# Minibinder design against an ImmA/IrrE family metallo-endopeptidase

The target is an ImmA/IrrE family metallo-endopeptidase from Microbacterium resistens.

Target sequence: MLTHLISVAEDLGLSVVWRKRAKRGGFHEGSRTIRLNPDQSDRVTISVLTHEIAHAVFGDTYTPYGPARAKQERRADEWAALYLITPERYAAAEERRGVHAAALAFELGVTIELVEGFQRLLQRHGDVTYVSARMGAGQWRHRSGVA

Starting binder: MTLEELMEKAEKIAERAPKEGRREGFRLFLDELDDEFEEIFPKKIRKYSPKEREEIYDEFQLMAQLFSVWFIRRFLPGGGGGRRR

In silico complex, binder last:
């Protein structure tokens, strides 16, 4: 998975560098560079790298305005959740573990933030049923116990 | 335009994009998808309330998220069937 994600970043014109910092990762639009903290688990590294790729996909730039920054971060978590979590895997994990995000994050091999992003998408769009046969794993209808 | 119609257009755009190479194909896909969304973005949907326009925007954001994930998985390294050059 990590090698695949690094290749995706490179094909998008991004550089991936490993730097020990306080934060788990970051994306700098001006240099098209993703920074990853090397002292993290594979679960955190994969989740953070995918999150930073999302910023590049949407062209997110730094903003000091808190509400706008929060929207960028939520969108990136949602995108990363969609990339790393299939609807089938999520439904199976929820059935085994319930709806608690920490337990689901462990089961799915991602961070809690990505599970929460997936759950937000289900809450807003869970009754919208469409599946593209060409896309294979398009959005599916799921009625979660998450409120 | 319905969400199903937008999905059909996005799929047609995505089928054309690989002909331009992987990186350039992805950029073309996003540009053409943005053009389709611009046809019905808030500037053209002034008859809707602010709440209705926010909901429409959220649906288009979800579509952009789903289709960019799908494109990357299908046409970039490790996604399946593609070759690096």
């Amino acid at each position: 998975m990590l090698t695949h994600l690094i290749s995706v970043a490179e094909d998008l014109g991004l550089s991936v560098v490993w730097r020990k910092r306080a934060k788990r990762g970051g994306f700098h639009e001006g240099s098209r560079t993703i920074r990853l903290n090397p002292d993290q688990s594979d679960r955190v590294t994969i989740s953070v790298l995918t999150h930073e790729i999302a910023h590049a996909v949407f062209g997110d730039t730094y903003t000091p305005y808190g509400p706008a920054r929060a929207k960028q971060e939520r969108r990136a978590d949602e995108w990363a959740a969609l990339y790393l979590i299939t609807p089938e895997r999520y439904a199976a994990a929820e059935e085994r573990r319930g709806v608690h995000a920490a337990a689901l994050a462990f089961e799915l091999g991602v961070t809690i933030e990505l599970v929460e992003g997936f759950q937000r998408l289900l809450q807003r769009h869970g009754d919208v049923t469409y599946v593209s046969a060409r896309m294979g794993a398009g959005q599916w209808r799921h009625r979660s116990g998450v409120a | 335009m319905t969400l199903e119609e937008l999905m059909e257009k996005a799929e047609k755009i995505a089928e054309r994009a690989p002909k331009e190479g992987r990186r350039e194909g992805f950029r073309l896909f996003l540009d053409e998808l943005d053009d389709e969304f611009e046809e019905i973005f808030p500037k053209k949907i002034r008859k809707y309330s602010p709440k209705e326009r926010e909901e429409i925007y959220d649906e288009f954001q979800l579509m952009a998220q789903l289709f960019s994930v799908w494109f990357i998985r299908r046409f970039l390294p490790g996604g399946g069937g593609g070759r690096r050059r």

All structures and binding effects described here are computed, not measured in a laboratory.

## Helix 3 and the target's aromatic patch

The first mutant is L3Y+L62V+P77E. In the starting binder, the initial template, L62 rests on target H125 and P77 on target D11, while L3 has no steady partner. Predicted binding is weaker. No reliable pose emerges, but valine may fall short of H125, and glutamate may repel D11.

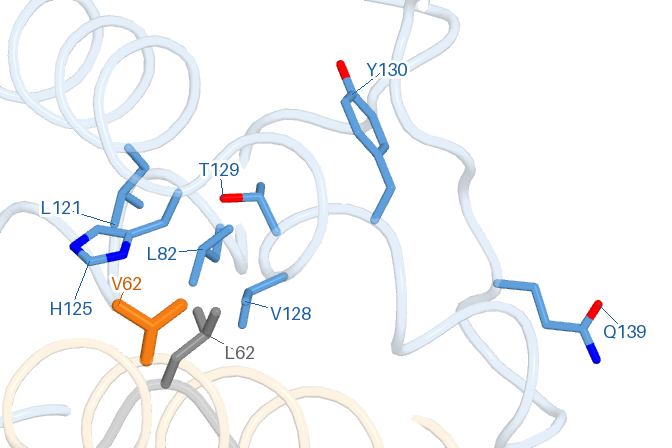
L62V near target L121 and H125, with the old side chain gray, the new one orange and target residues blue. These views use one predicted model apiece and draw its polar contacts as dashes; some don't hold up in repeat predictions, and the text doesn't count them.

E59D+Q65M+V69I alters helix 3. E59 grazes target H125, Q65 lies against target F58, R75 and W79 and hydrogen-bonds to E78 and the R75 backbone, and V69 meets target W79, L82 and Y83. Predicted binding hardly changes. In a shifted pose, I69 keeps valine's partners and M65 trades hydrogen bonds for packing that reaches L82, perhaps an even exchange.

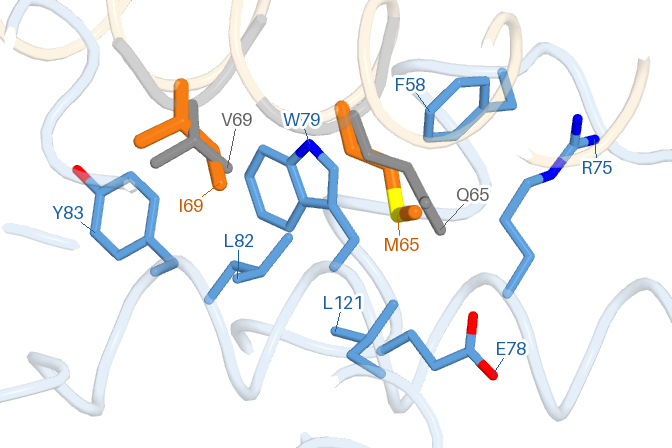
Q65M and V69I beside target F58, W79, L82 and Y83.

V69R+P77K+R84Y replaces that same valine, the proline on target D11, and a tail arginine brushing target S7 and D11. The result is much weaker predicted binding. Without a dependable pose the cause is uncertain, though R69 would push a charge into a hydrophobic patch.

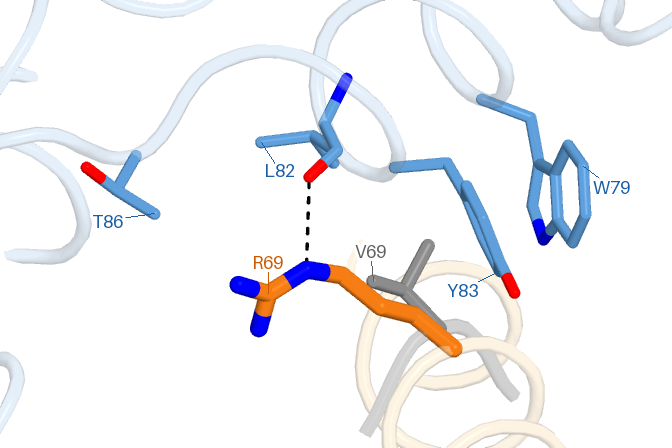
V69R with target W79, L82 and Y83.

In L3W+A64Y+L66I, the old L3 has no lasting contact, A64 skims target F58, and L66 touches target L82. Predicted binding stays about level. The binder shifts, setting Y64 against F58 and I66 against target M135. Binder R23 also approaches target R32, and their like charges may offset the added packing.

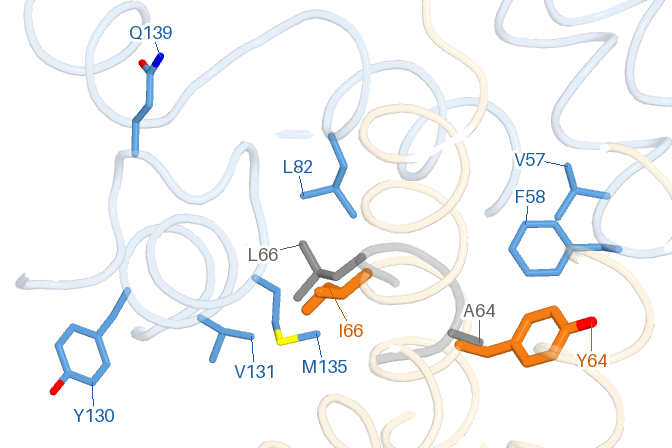
L66I and A64Y among target F58, L82 and M135.

R22T+Q61R+P77L changes R22, which has no regular partner, Q61, which leans on target R75, and P77 at target D11. Binding is predicted to be far weaker. The complex cannot be modelled with confidence, but repulsion between R61 and R75 is plausible.

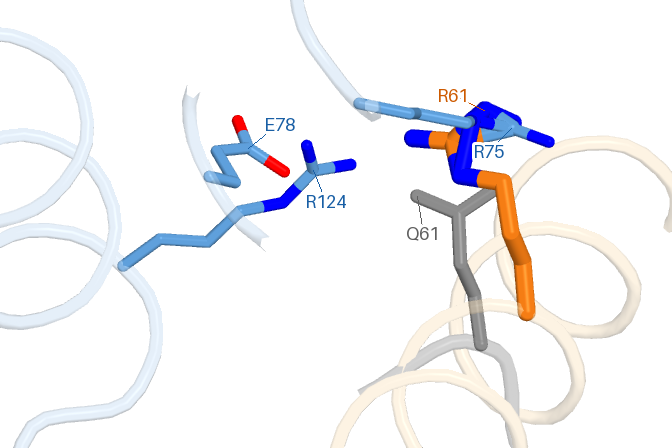
Q61R near target R75 and E78.

## Helix 2, helix 3 and the following loop

F26R+Y57L+D58N removes the helix 2 ring that covers target L12 and V57. Binder Y57 has no steady contact, and D58 only grazes target H125. Predicted binding weakens sharply. No trustworthy pose results; swapping a ring for a charge against nonpolar partners is the likeliest cause.

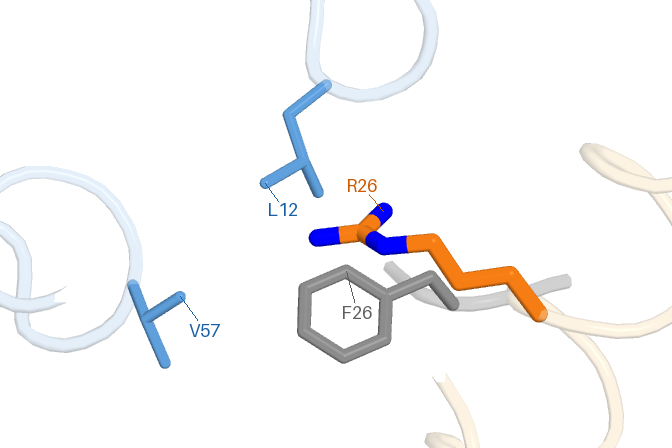
F26R beside target L12 and V57.

E11K+Q65M+V69I revisits the two binder residues on target W79 and changes E11, which brushes target R134. Predicted binding is essentially unchanged. K11 finds no steady partner, while M65 and I69 pack as they did in the earlier mutant, suggesting that this patch accepts modest nonpolar replacements.

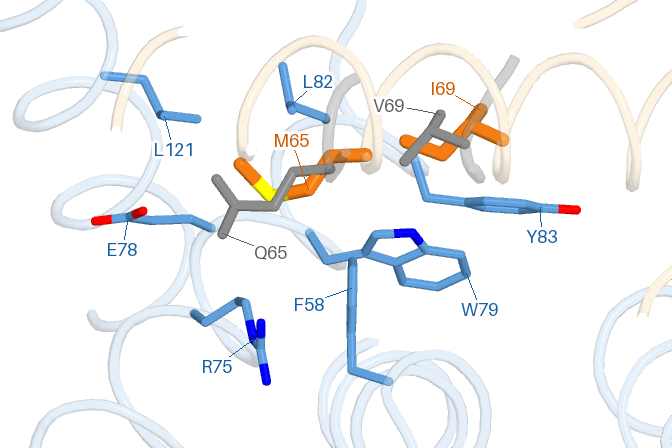
Q65M and V69I against target E78, W79, L82 and Y83.

W70M+G78H+R84N replaces W70, which lies on target M135, and two loop residues that skim the target's first helix. The mutant is predicted to bind about as well as the template. As the pose shifts, H78 hydrogen-bonds to target H4 and D11, but M70 loses M135, so gains and losses may cancel.

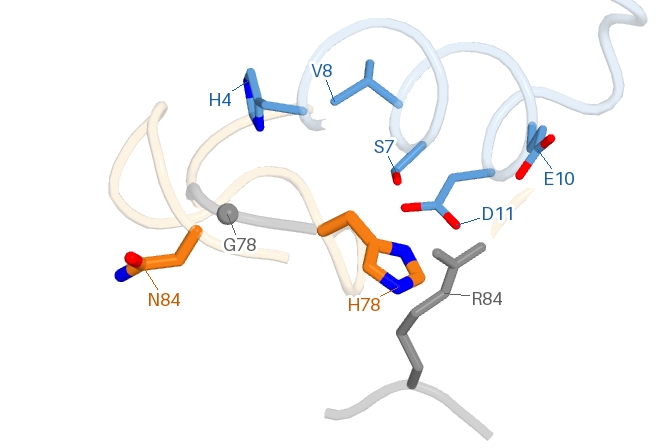
G78H and R84N near target H4, S7 and D11.

Next comes E59D+R73K+L76F. E59 is marginally in touch with target H125, R73 lies along target Y83 and hydrogen-bonds to its backbone, and L76 covers target D11 and L12. Predicted binding is much stronger, and this mutant becomes the template.

The binder settles differently: D59 forms a salt bridge with target R143, D58 reaches target R124, and K19 and R23 engage target D11. K73 and F76 keep their predecessors' partners. E59D brought neither this bridge nor a gain in its earlier combination, so the benefit may depend on the accompanying substitutions.

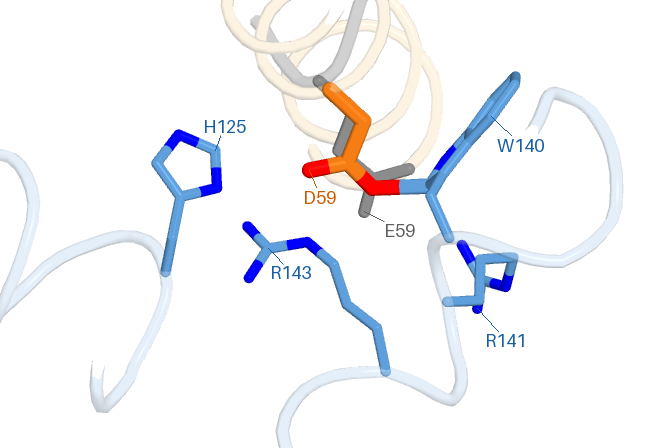
E59D with target H125, W140 and R143.

L3Q+V69Y+F76L changes the unengaged L3 and V69 on target W79, L82 and Y83, and restores leucine at target D11 and L12. Predicted binding falls steeply. The model offers no credible pose. Tyrosine may be too bulky where isoleucine fits, and losing F76 may also matter.

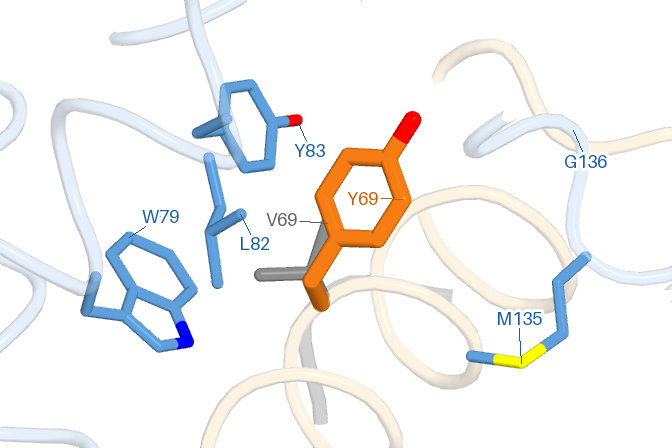
V69Y beside target W79, L82 and Y83.

## Around target H125, R143 and D11

F60L+L62R+L66I replaces F60, which has no stable target contact, L62 on target H125, and L66 on target L82. This gives weaker predicted binding. R62 moves to target L121, I66 moves to target V131, and binder D58 no longer packs against target R124. Since L66I was tolerated earlier, R62 is the likelier culprit, though F60L may contribute.

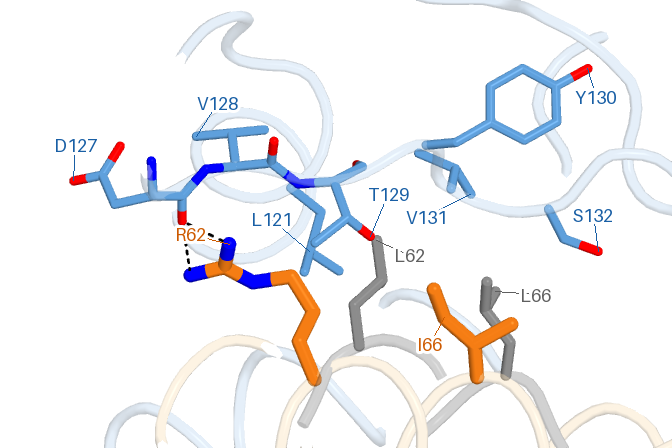
L62R and L66I near target L121, Y130 and V131.

R23K+D59M+Q61R touches R23, hydrogen-bonded to the target D11 backbone, D59, paired with target R143, and Q61, next to target R75. Predicted binding is far weaker. The binder's placement is unresolved, but methionine cannot form the salt bridge, and arginine at 61 again faces a positive neighbor.

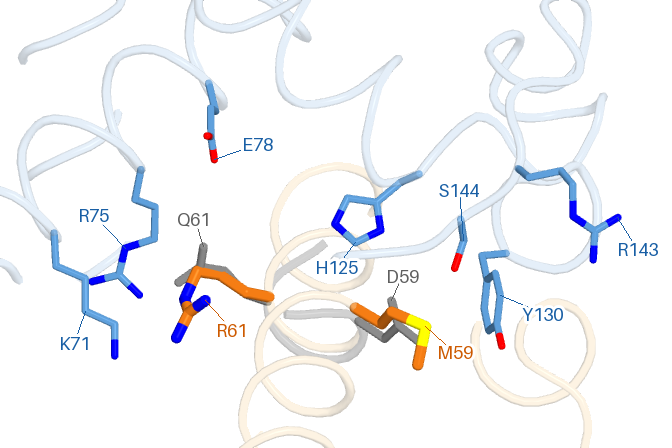
D59M and Q61R with target R75, E78 and R143.

In K19L+L30M+P77G, the outgoing K19 forms a salt bridge with target D11, L30 grazes target V57, and the P77 backbone hydrogen-bonds to target H4. Predicted binding is stronger, so the template takes on all three substitutions.

L19 still lies against D11, M30 reaches target F58, and the G77 backbone bonds to D11. Binder I72 regains a contact with target V8 that the previous template had lost. Better packing and a more flexible loop may outweigh the missing salt bridge.

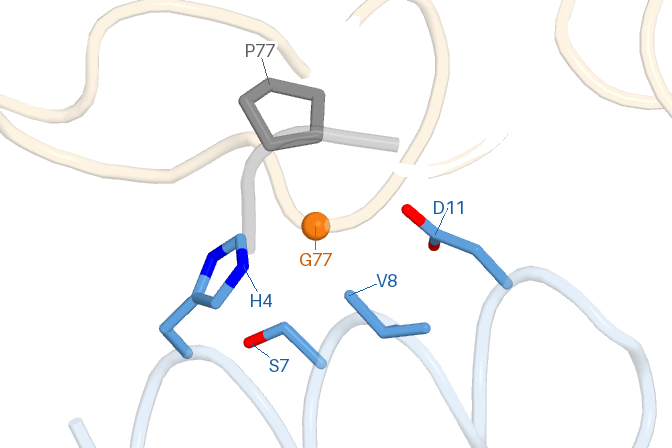
P77G beside target H4, V8 and D11.

## Helix 3 and the binder's N-terminus

E55P+A64L+Q65H changes E55 and A64, which lightly touch target S144 and F58 respectively, and Q65, hydrogen-bonded to target R75 and E78. Predicted binding drops markedly. L64 and H65 both pack against the target in a shifted pose, but the hydrogen bonds at 65 disappear. Methionine lost them without evident penalty, so histidine's rigid shape or helix distortion by P55 seems a better explanation.

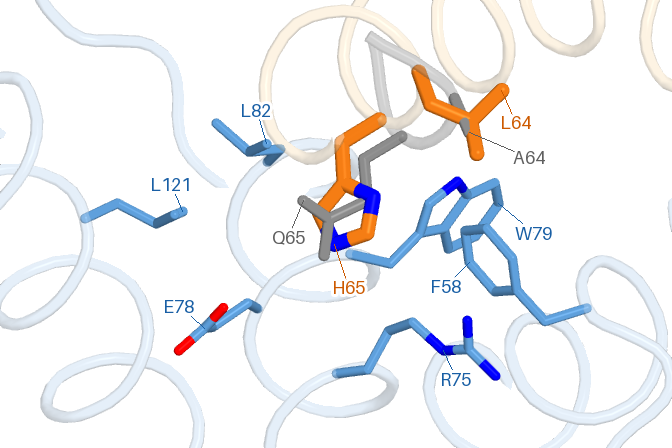
Q65H and A64L among target F58, R75, E78 and W79.

E4Y+D58Q+S68W alters three polar contacts: the E4 backbone with target A133, the D58 salt bridge with target R124, and the S68 hydrogen bond to target W79. Much weaker binding is predicted. All three are lost, W68 lies on target V57, and binder L19 and F26 leave target D11 and L12 respectively. Tryptophan's bulk may displace the binder, though the substitutions cannot be separated.

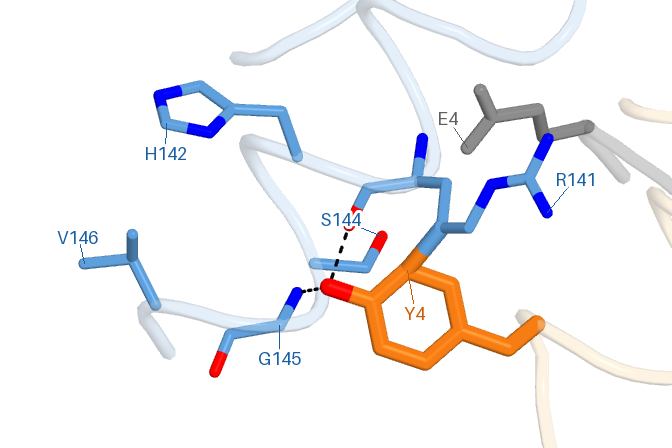
E4Y near target R141, H142 and S144, with the old binder laid onto the new pose.

L3Y+L62E+G78A replaces L3, which in this template packs against target M135 and bonds to its backbone, L62 on target H125, and G78, barely reaching target D11. Predicted binding is weaker. Y3 moves to target A133 and G136, while E62 gains a salt bridge with target R124 and a hydrogen bond to H125. The contacts do not clearly explain the decline; losing M135 or partly burying a charge could outweigh the new bonds.

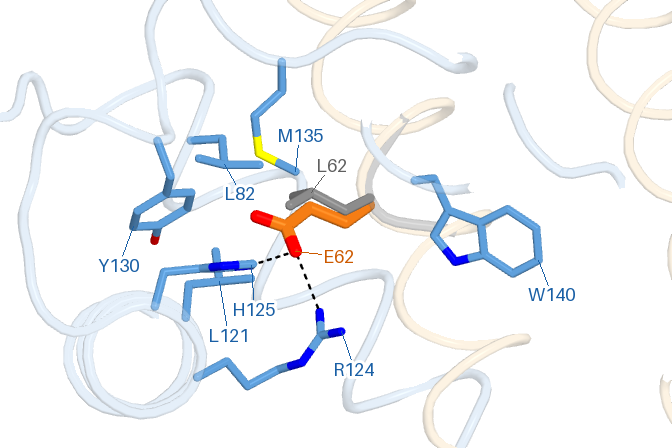
L62E beside target R124, H125 and Y130.

## The resulting design and the target's preferences

The best design carries E59D+R73K+L76F and K19L+L30M+P77G. Its modelled interface is confident, and its predicted binding is much stronger than that of the starting binder.

Final binder: MTLEELMEKAEKIAERAPLEGRREGFRLFMDELDDEFEEIFPKKIRKYSPKEREEIYDDFQLMAQLFSVWFIKRFFGGGGGGRRR

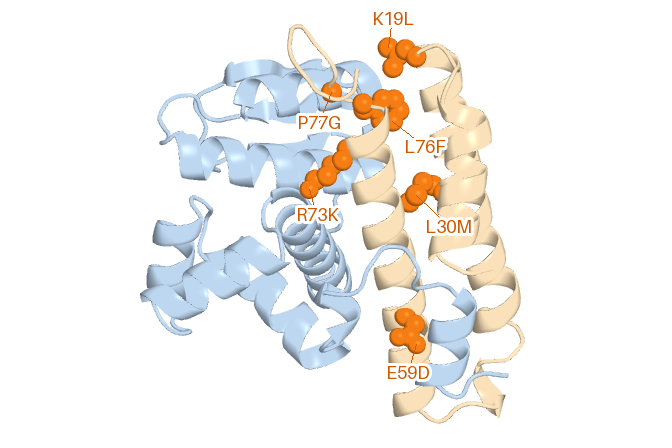
The whole final complex, with the target pale blue, the binder pale orange and side chains that differ from the start as orange spheres.

Every mutant combines substitutions, so preferences at single positions are inferences. The predictions favor a nonpolar core on target W79, L82 and Y83, built from binder L66, I72 and valine or isoleucine at 69. Beside it, they favor glutamine at 65, with methionine tolerated in the starting design, and a small hydrogen-bonding serine at 68. Binder F26, M30 and F76 extend the packing over target L12, V57 and F58.

Around that core, the predictions favor aspartates at 58 and 59 facing target R124 and R143, leucine at 62 on target H125, and K73 along target Y83. Binder L19, R23 and G77 suit the surface around target D11, while L3 and E4 hold the target's A133–M135 loop.

They argue against arginine at binder 26 or 61, a charge at 62, bulky side chains at 68 or 69, histidine at 65, and proline at 55. Each appears only in mutants with weaker predicted binding.